# Changing a minibinder against an MPN domain-containing protein

The target is an MPN domain-containing protein, and the starting design is a 65-residue minibinder. All structures and changes in binding described here are computed, not measured.

Target sequence: MCPFGIRLPILEPRVVIHEEFVKKLKTKKILIDVDVLAEIFKYFLSKSRMEAACLLRGTMAGEYLVIKDIHKCENSQGSRMHIEVEPIEFCKADKGDGYHVIGWVHSHPNMGVFMSGTDIETQLKSYQSFFPDAIAMVMDPFSKNGLEYAFFRVINEKAKKIDFDYLVRRNEGL

Starting design: MSEEDLSFFEFLINALRDLPDEDDDDLEYSVISQEEFDEMAEALRKSDNKEEQKQIVKRFREKLR

Predicted structure:
Amino acid sequence: MCPFGIRLPILEPRVVIHEEFVKKLKTKKILIDVDVLAEIFKYFLSKSRMEAACLLRGTMAGEYLVIKDIHKCENSQGSRMHIEVEPIEFCKADKGDGYHVIGWVHSHPNMGVFMSGTDIETQLKSYQSFFPDAIAMVMDPFSKNGLEYAFFRVINEKAKKIDFDYLVRRNEGL
Amino acid sequence: MSEEDLSFFEFLINALRDLPDEDDDDLEYSVISQEEFDEMAEALRKSDNKEEQKQIVKRFREKLR
């Protein structure tokens, strides 16, 4: 059964990150697969100047929240100033593939990268209340300086930027 | 404008995907810091010569090995 909000998962990791890479990462908490990042950008560009959203899907690997997939929130219609993710999207994001909803991303078309008061309320109420490590991502696909994006968590009722690194799939030897 | 940004971003991603797997067949992923990514992106944005861009990518691949 798909609960309202992020399900607290029994996480089964699908990503193996070798201990040597974990030591290099040190204290950073977010890893985003570059292919996922490109998919988000492409989706938001297809929505022109209307706000859109994706649910971020992934897993925990040690101290890191690893973003490996998205669910495009196509049943949730945005305006130029706002998007609200419909509850059905959370059900549709459950693919039974070992990844779980770990956060969300929404677009701010030519508006800049920040979290509004409504975004902060949504993050607390619909994400962090069920999964304290949940992440909010904001992307401006039409920034004057090109593609801009950042990750946030709400701490003491304020949005705090969270540092992140990129995850790049290597060629697998057989 | 945004189409140019998408093209450039995809170029960056493809450059990263082509990292050689020469030394360790057990590795599934590389981790690239924000600093490393931004450095490569800045270098590539400043270049308008395809041959120079190929050398920049080669230099970053070697640095990330």

The binder's first helix lays Leu6, Phe9 and Ile13 against a target helix bearing Val34, Leu37, Ala38, Phe41 and Leu45. An acidic loop then passes the target's Arg170 and leads into a short strand. There, binder residues 28, 30 and 32 form backbone hydrogen bonds with the target's Arg170, Val168 and Tyr166. A second helix meets the target's Phe164 and Tyr166.

Each mutant is built on and compared with the baseline, the best design so far. Changes come in pairs, so blaming or crediting either one is an inference. Residues belong to the binder unless marked as the target's.

## Proline 20 to valine, glutamine 34 to lysine

All told, the Val20/Lys34 mutant is predicted to bind more strongly. In the first helix, Pro20 only grazes the target's Arg170, whereas valine rests against the target's Val168. In the second, Lys34 keeps glutamine's contact with the target's Phe164, adds Tyr166, and exchanges a hydrogen bond to Phe164 for one to Asp165. Both changes plausibly add nonpolar contact, and both enter the baseline.

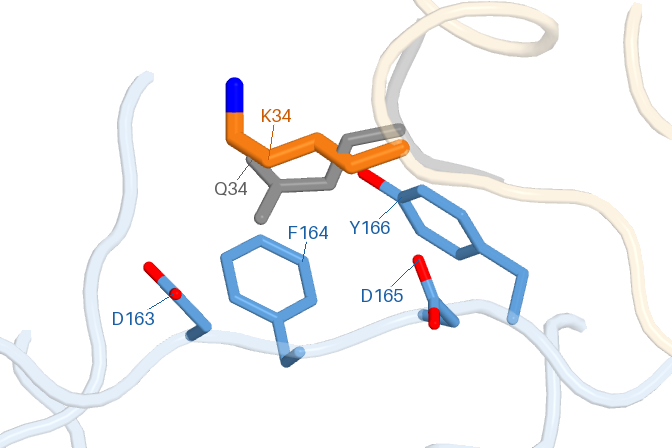
Glutamine 34 (old, gray) to lysine (new, orange), with the target's Phe164, Asp165 and Tyr166 in blue. Here and below, any dashes link polar atoms that lie close in one sampled model; a bond that most other predictions lack is treated as absent in the text.

## Phenylalanine 9 to isoleucine, tyrosine 29 to valine

In simulations, the Ile9/Val29 mutant is predicted to bind about as favorably as the baseline, which stays. Ile9 keeps the target's Phe41 and Leu147 but loses Leu37 and Ala38. On the strand, Val29 gives up tyrosine's hydrogen bonds and touches only the target's Arg169. Leu27 gains contact with the target's His18 and Phe21, perhaps compensating.

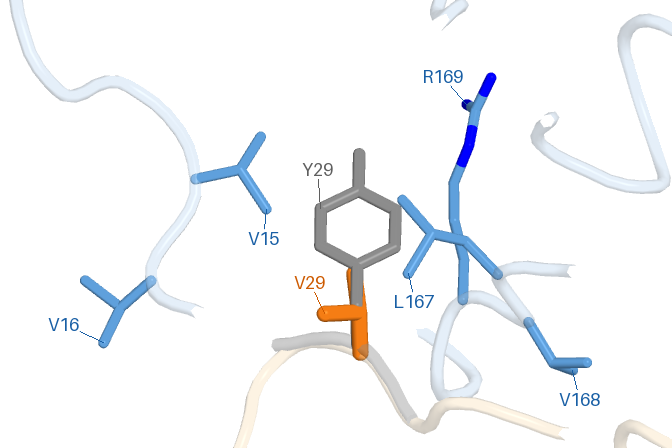
Tyrosine 29 to valine, overlaid near the target's Val15, Leu167 and Arg169.

## Leucine 16 to tyrosine, glutamate 28 to alanine

Judged against the baseline, the Tyr16/Ala28 mutant's predicted hold is looser, and it is dropped. Ala28 preserves the backbone hydrogen bond to the target's Arg170. Tyr16, however, loses leucine's contact with the target's Val168, and Val20 loses that contact too. A bulky ring may fit poorly here.

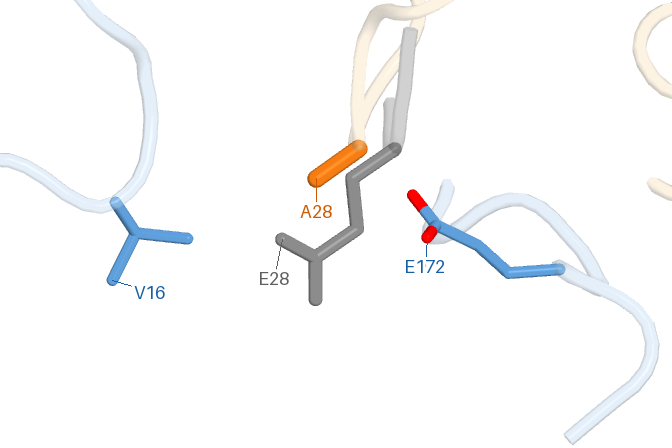
Glutamate 28 to alanine, overlaid near the target's Val16 and Glu172.

## Aspartate 25 to glutamate, tyrosine 29 to arginine

With Glu25 and Arg29, the binder is expected to underperform the baseline, so neither is kept. The loop's salt bridges to the target's Arg170 disappear, as does residue 28's backbone bond. Arg29 finds no lasting partner where tyrosine bonded to the target's Lys68 and Arg169. Since valine is tolerated there, charge repulsion seems likelier than the missing ring to be at fault.

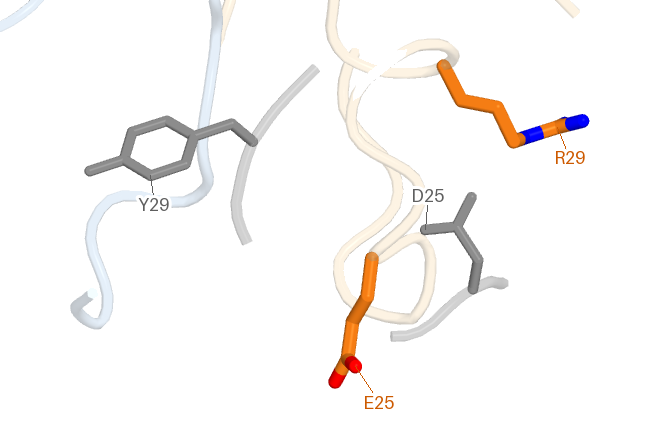
Tyrosine 29 to arginine and aspartate 25 to glutamate, overlaid, with no target residue near enough to draw.

## Valine 31 to leucine, arginine 45 to phenylalanine

Predicted affinity is maintained in the Leu31/Phe45 mutant, and the baseline stands. On the strand, Leu31 trades the target's Leu31 for Phe21, Leu25 and Asp165, apparently an even exchange. Position 45, in the second helix, makes no persistent target contact with either side chain.

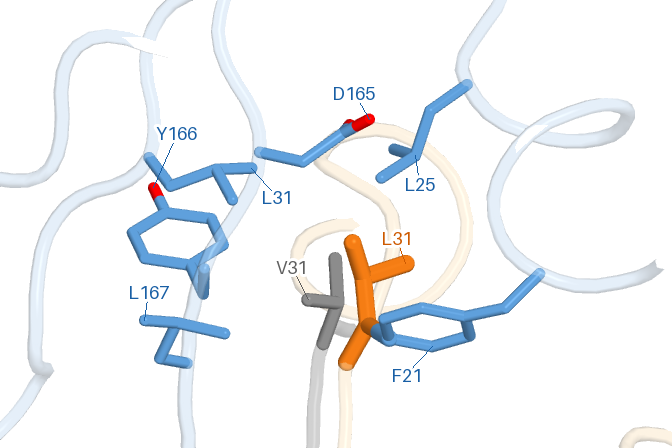
Valine 31 to leucine, overlaid among the target's Phe21, Leu25, Leu31 and Asp165.

## Aspartate 25 to phenylalanine, glutamate 28 to methionine

Overall, the Phe25/Met28 mutant is predicted to bind more weakly and is set aside. Met28 retains the backbone bond to the target's Arg170, but Phe25 forfeits aspartate's salt bridge to it and gains nothing. Removing two acids near this arginine may weaken the loop's attraction.

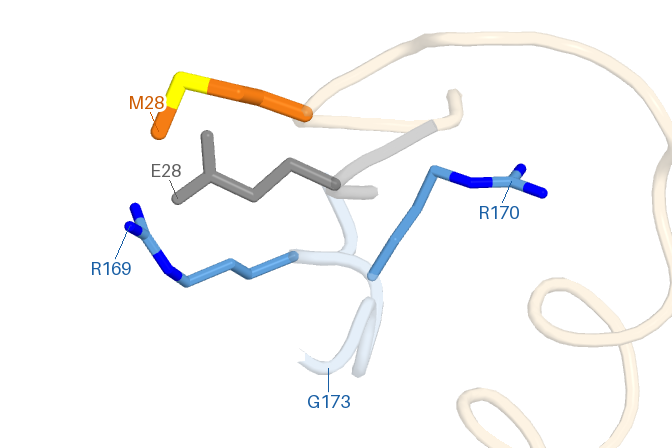
Glutamate 28 to methionine, beside the target's Arg169 and Arg170.

## Leucine 6 to alanine, aspartate 25 to asparagine

The Ala6/Asn25 mutant is predicted to bind less favorably than the baseline and is discarded. Leu6 covers the target's Phe41, Lys42 and Leu45, while alanine only brushes Phe41 and Leu45. Neutral Asn25 loses the salt bridge to the target's Arg170. Either loss could matter, though shrinking a well-seated hydrophobic side chain is often costly.

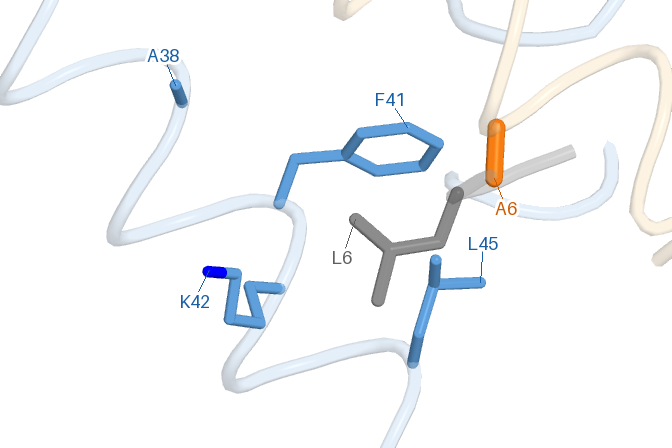
Leucine 6 to alanine, facing the target's Phe41, Lys42 and Leu45.

## Leucine 16 to serine, lysine 34 to asparagine

The Ser16/Asn34 mutant's computed grip is neither firmer nor looser, leaving the baseline in place. Serine still touches the target's Val168, so position 16 seems not to need bulk. Asn34 loses the target's Tyr166 but keeps Phe164 and the backbone bond to Asp165, suggesting that lysine's charge is dispensable.

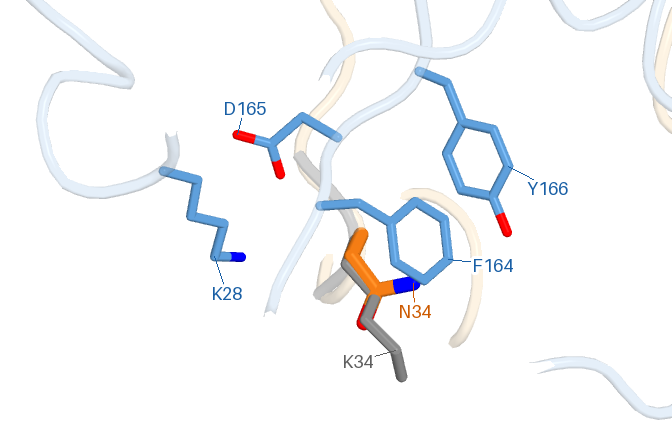
Lysine 34 to asparagine, overlaid near the target's Phe164, Asp165 and Tyr166.

## Isoleucine 13 to tryptophan, aspartate 21 to asparagine

Carrying Trp13 and Asn21, the binder is expected to fall far short of the baseline, and both are dropped. Trp13 leaves the target's Val34 for Leu37 and Ala38, while Asp5, Leu6 and Phe9 each lose contact with part of that helix. The large ring probably disturbs how the helices meet. Asn21 loses some hydrogen bonding to the target's Asn171 but stays against it.

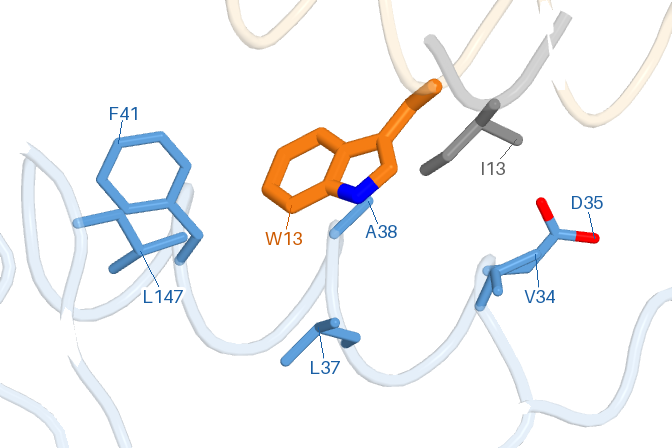
Isoleucine 13 to tryptophan, near the target's Val34, Leu37 and Ala38.

## Aspartate 21 to serine, glutamate 28 to proline

Predicted affinity increases in the Ser21/Pro28 mutant, which becomes the baseline. Ser21 meets the target's Asn171 much as asparagine does, and Pro28 keeps the backbone bond to the target's Arg170. Nearby, Arg17, Leu27 and Tyr29 gain contact with the target's Asn171, His18 and Val15, respectively, while Leu16 slips from Val168. Proline may stiffen the entry to the strand in a way alanine and methionine cannot, though its effect is not isolated.

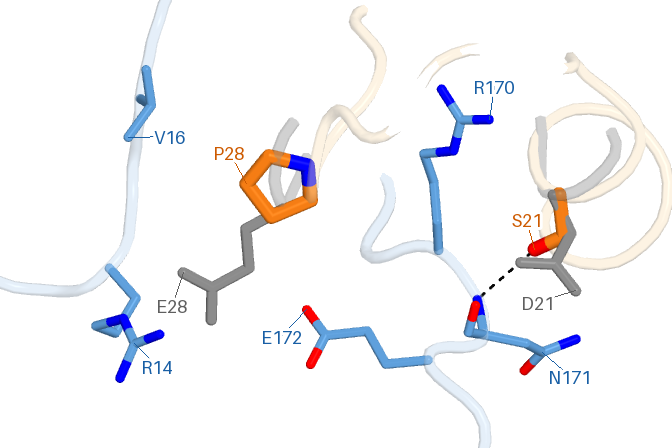
Glutamate 28 to proline and aspartate 21 to serine, overlaid near the target's Val16, Arg170 and Asn171.

## Isoleucine 13 to valine, isoleucine 32 to phenylalanine

On balance, the Val13/Phe32 mutant is predicted to bind more weakly and is not kept. Val13 still reaches the target's Val34, with a smaller side chain. Phe32 keeps the backbone pairing with the target's Tyr166 but loses isoleucine's contact with Val168. A compact, branched side chain may suit this strand better.

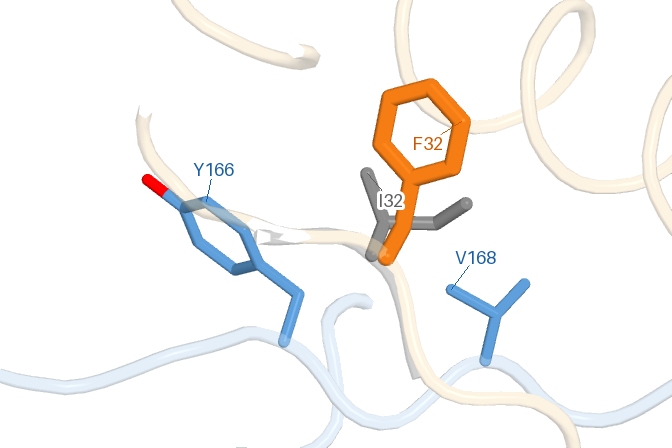
Isoleucine 32 to phenylalanine, beside the target's Tyr166 and Val168.

## Serine 2 to glycine, arginine 17 to glutamine

In simulations, the Gly2/Gln17 mutant matches the baseline without replacing it. At the helix tip, Gly2 loses the target's Phe142. Gln17 replaces arginine's salt bridge to the target's Asp35 with a hydrogen bond, and touches Val168 instead of Arg169 and Asn171. A neutral polar partner for that aspartate appears sufficient.

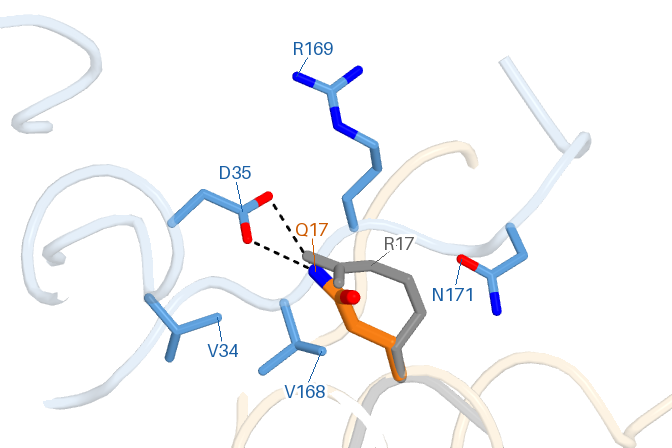
Arginine 17 to glutamine, near the target's Asp35, Val168 and Arg169.

## Serine 2 to alanine, aspartate 25 to glutamate

The Ala2/Glu25 mutant's predicted hold is about equal to that of the baseline, which remains. Ala2 sits against the target's Phe142 as serine does. Glu25 loses the salt bridge to the target's Arg170 but keeps a backbone hydrogen bond. That bridge thus looks dispensable here, which casts more suspicion on the changes previously paired with position 25.

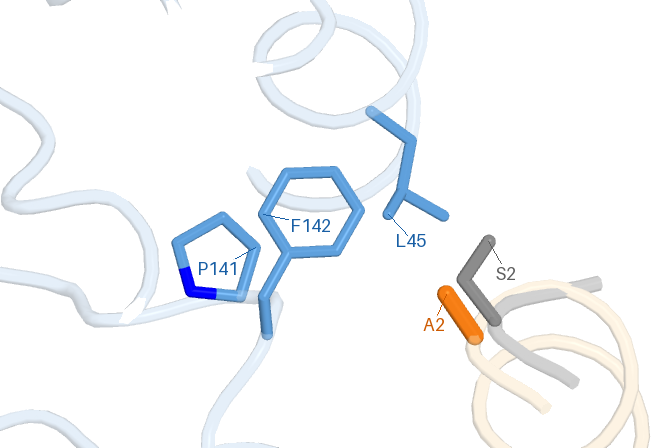
Serine 2 to alanine, beside the target's Leu45, Pro141 and Phe142.

## Serine 2 to glutamate, isoleucine 32 to glutamate

With Glu2 and Glu32, the binder is expected to do far worse than the baseline, and the pair is dropped. The model cannot place this mutant reliably, so its contacts are unknown. In the baseline, Ser2 lies against the target's Phe142 and Ile32 against its Val168. Putting charges against these nonpolar surfaces is a plausible cause.

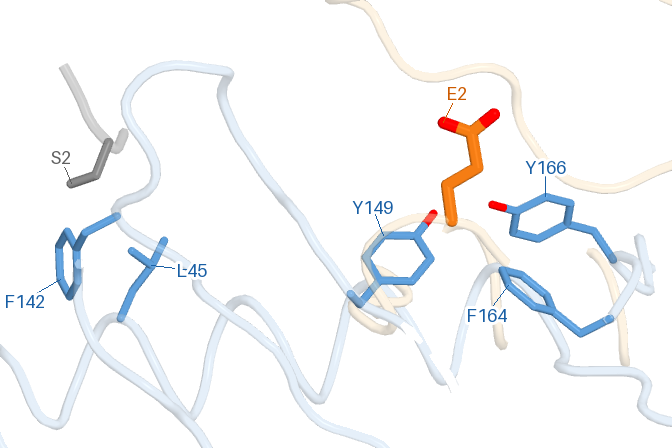
Serine 2 to glutamate, laid onto the baseline's pose near the target's Leu45 and Phe142.

## Glutamate 10 to arginine, glutamate 35 to isoleucine

Computed affinity holds level in the Arg10/Ile35 mutant, so the baseline is unchanged. Arg10 turns a salt bridge with the target's Lys42 into a meeting of like charges. In the second helix, Ile35 loses a bridge to the target's Lys28 but also removes a repulsion with Asp165. These charge pairs seem to contribute little overall.

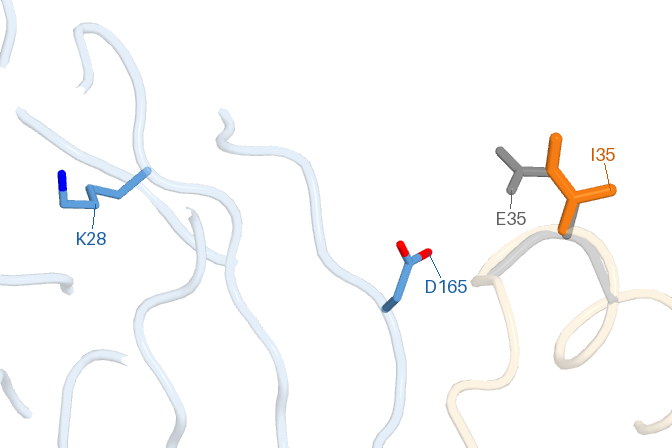
Glutamate 35 to isoleucine, near the target's Lys28 and Asp165.

## Isoleucine 13 to tyrosine, serine 33 to lysine

Taken together, Tyr13 and Lys33 are predicted to weaken binding greatly, and neither is kept. Like tryptophan, Tyr13 abandons the target's Val34 for Ala38, and Asp5 again loses the target's Phe41. Just past the strand, Lys33 reaches the target's Thr27, whereas serine skims Asp165 and Tyr166. The recurring pattern points toward the ring at position 13.

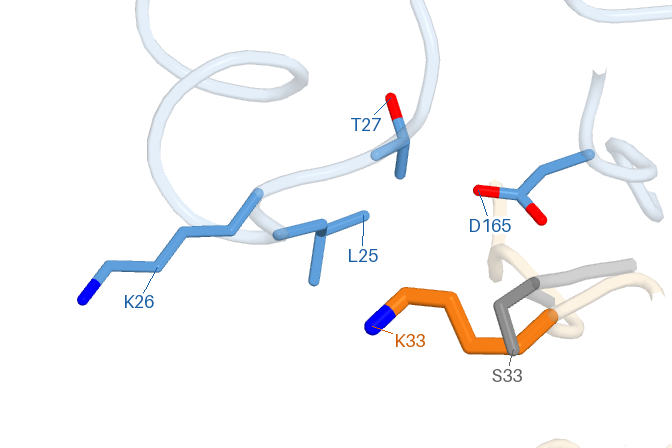
Serine 33 to lysine, near the target's Lys26, Thr27 and Asp165.

## Glutamate 10 to proline, leucine 16 to phenylalanine

The Pro10/Phe16 mutant is expected to bind less favorably than the baseline and is set aside. Phe16, like leucine, only grazes the target's Val168. Pro10 loses the bridge to the target's Lys42, but arginine does so harmlessly. More likely, proline distorts the helix, since Ser2 loses the target's Phe142 and both Asp5 and Leu6 lose its Phe41.

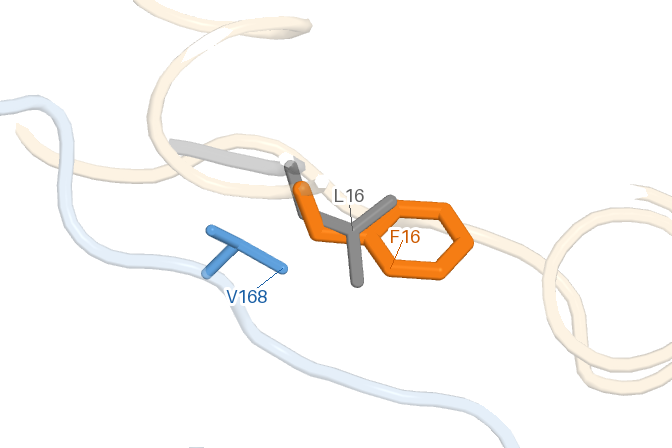
Leucine 16 to phenylalanine, beside the target's Val168.

## Phenylalanine 9 to tyrosine, isoleucine 13 to leucine

Against the baseline, the Tyr9/Leu13 mutant's predicted hold is looser, and it is dropped. Tyr9 keeps the target's Leu37, Ala38 and Leu147 but loses Phe41, perhaps because its hydroxyl suits this nonpolar patch poorly. Leu13 still touches the target's Val34, so the contacts show no clear penalty there.

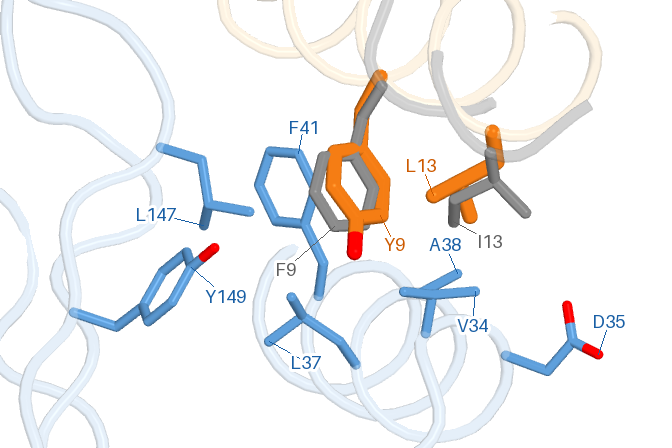
Phenylalanine 9 to tyrosine and isoleucine 13 to leucine, near the target's Val34, Leu37, Phe41 and Leu147.

## The final design

The best design carries proline 20 to valine, aspartate 21 to serine, glutamate 28 to proline and glutamine 34 to lysine. It is predicted to bind far better than the starting design, with a confidently modelled interface.

Final sequence: MSEEDLSFFEFLINALRDLVSEDDDDLPYSVISKEEFDEMAEALRKSDNKEEQKQIVKRFREKLR

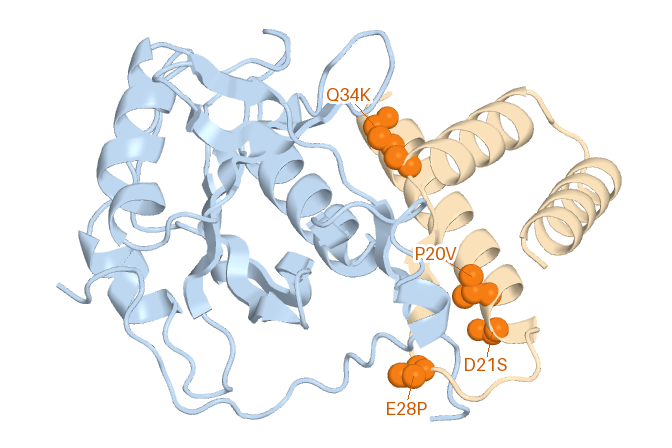
The whole final complex, with the target pale blue, the binder pale orange and the changed side chains as orange spheres.

## What this target wants from a binder

The predictions favor an unbroken first helix with nonpolar side chains against the target's helix: leucine at 6, phenylalanine or isoleucine at 9, and isoleucine at 13. Every mutant that replaces Ile13 fares worse, especially those with rings there, though each carries a second change.

The predictions also favor backbone pairing along the target's Tyr166 to Arg170, with Ile32 and Val20 covering its Val168. The gains come from Val20 with Lys34 and from Ser21 with Pro28. Small residues suit position 2, and a polar side chain suits 17. The salt bridges from positions 10, 17, 25 and 35 each appear replaceable.

The predictions argue against aromatic rings at 13, 16 and 32, alanine at 6, proline at 10, arginine at 29, and glutamates at 2 and 32 together.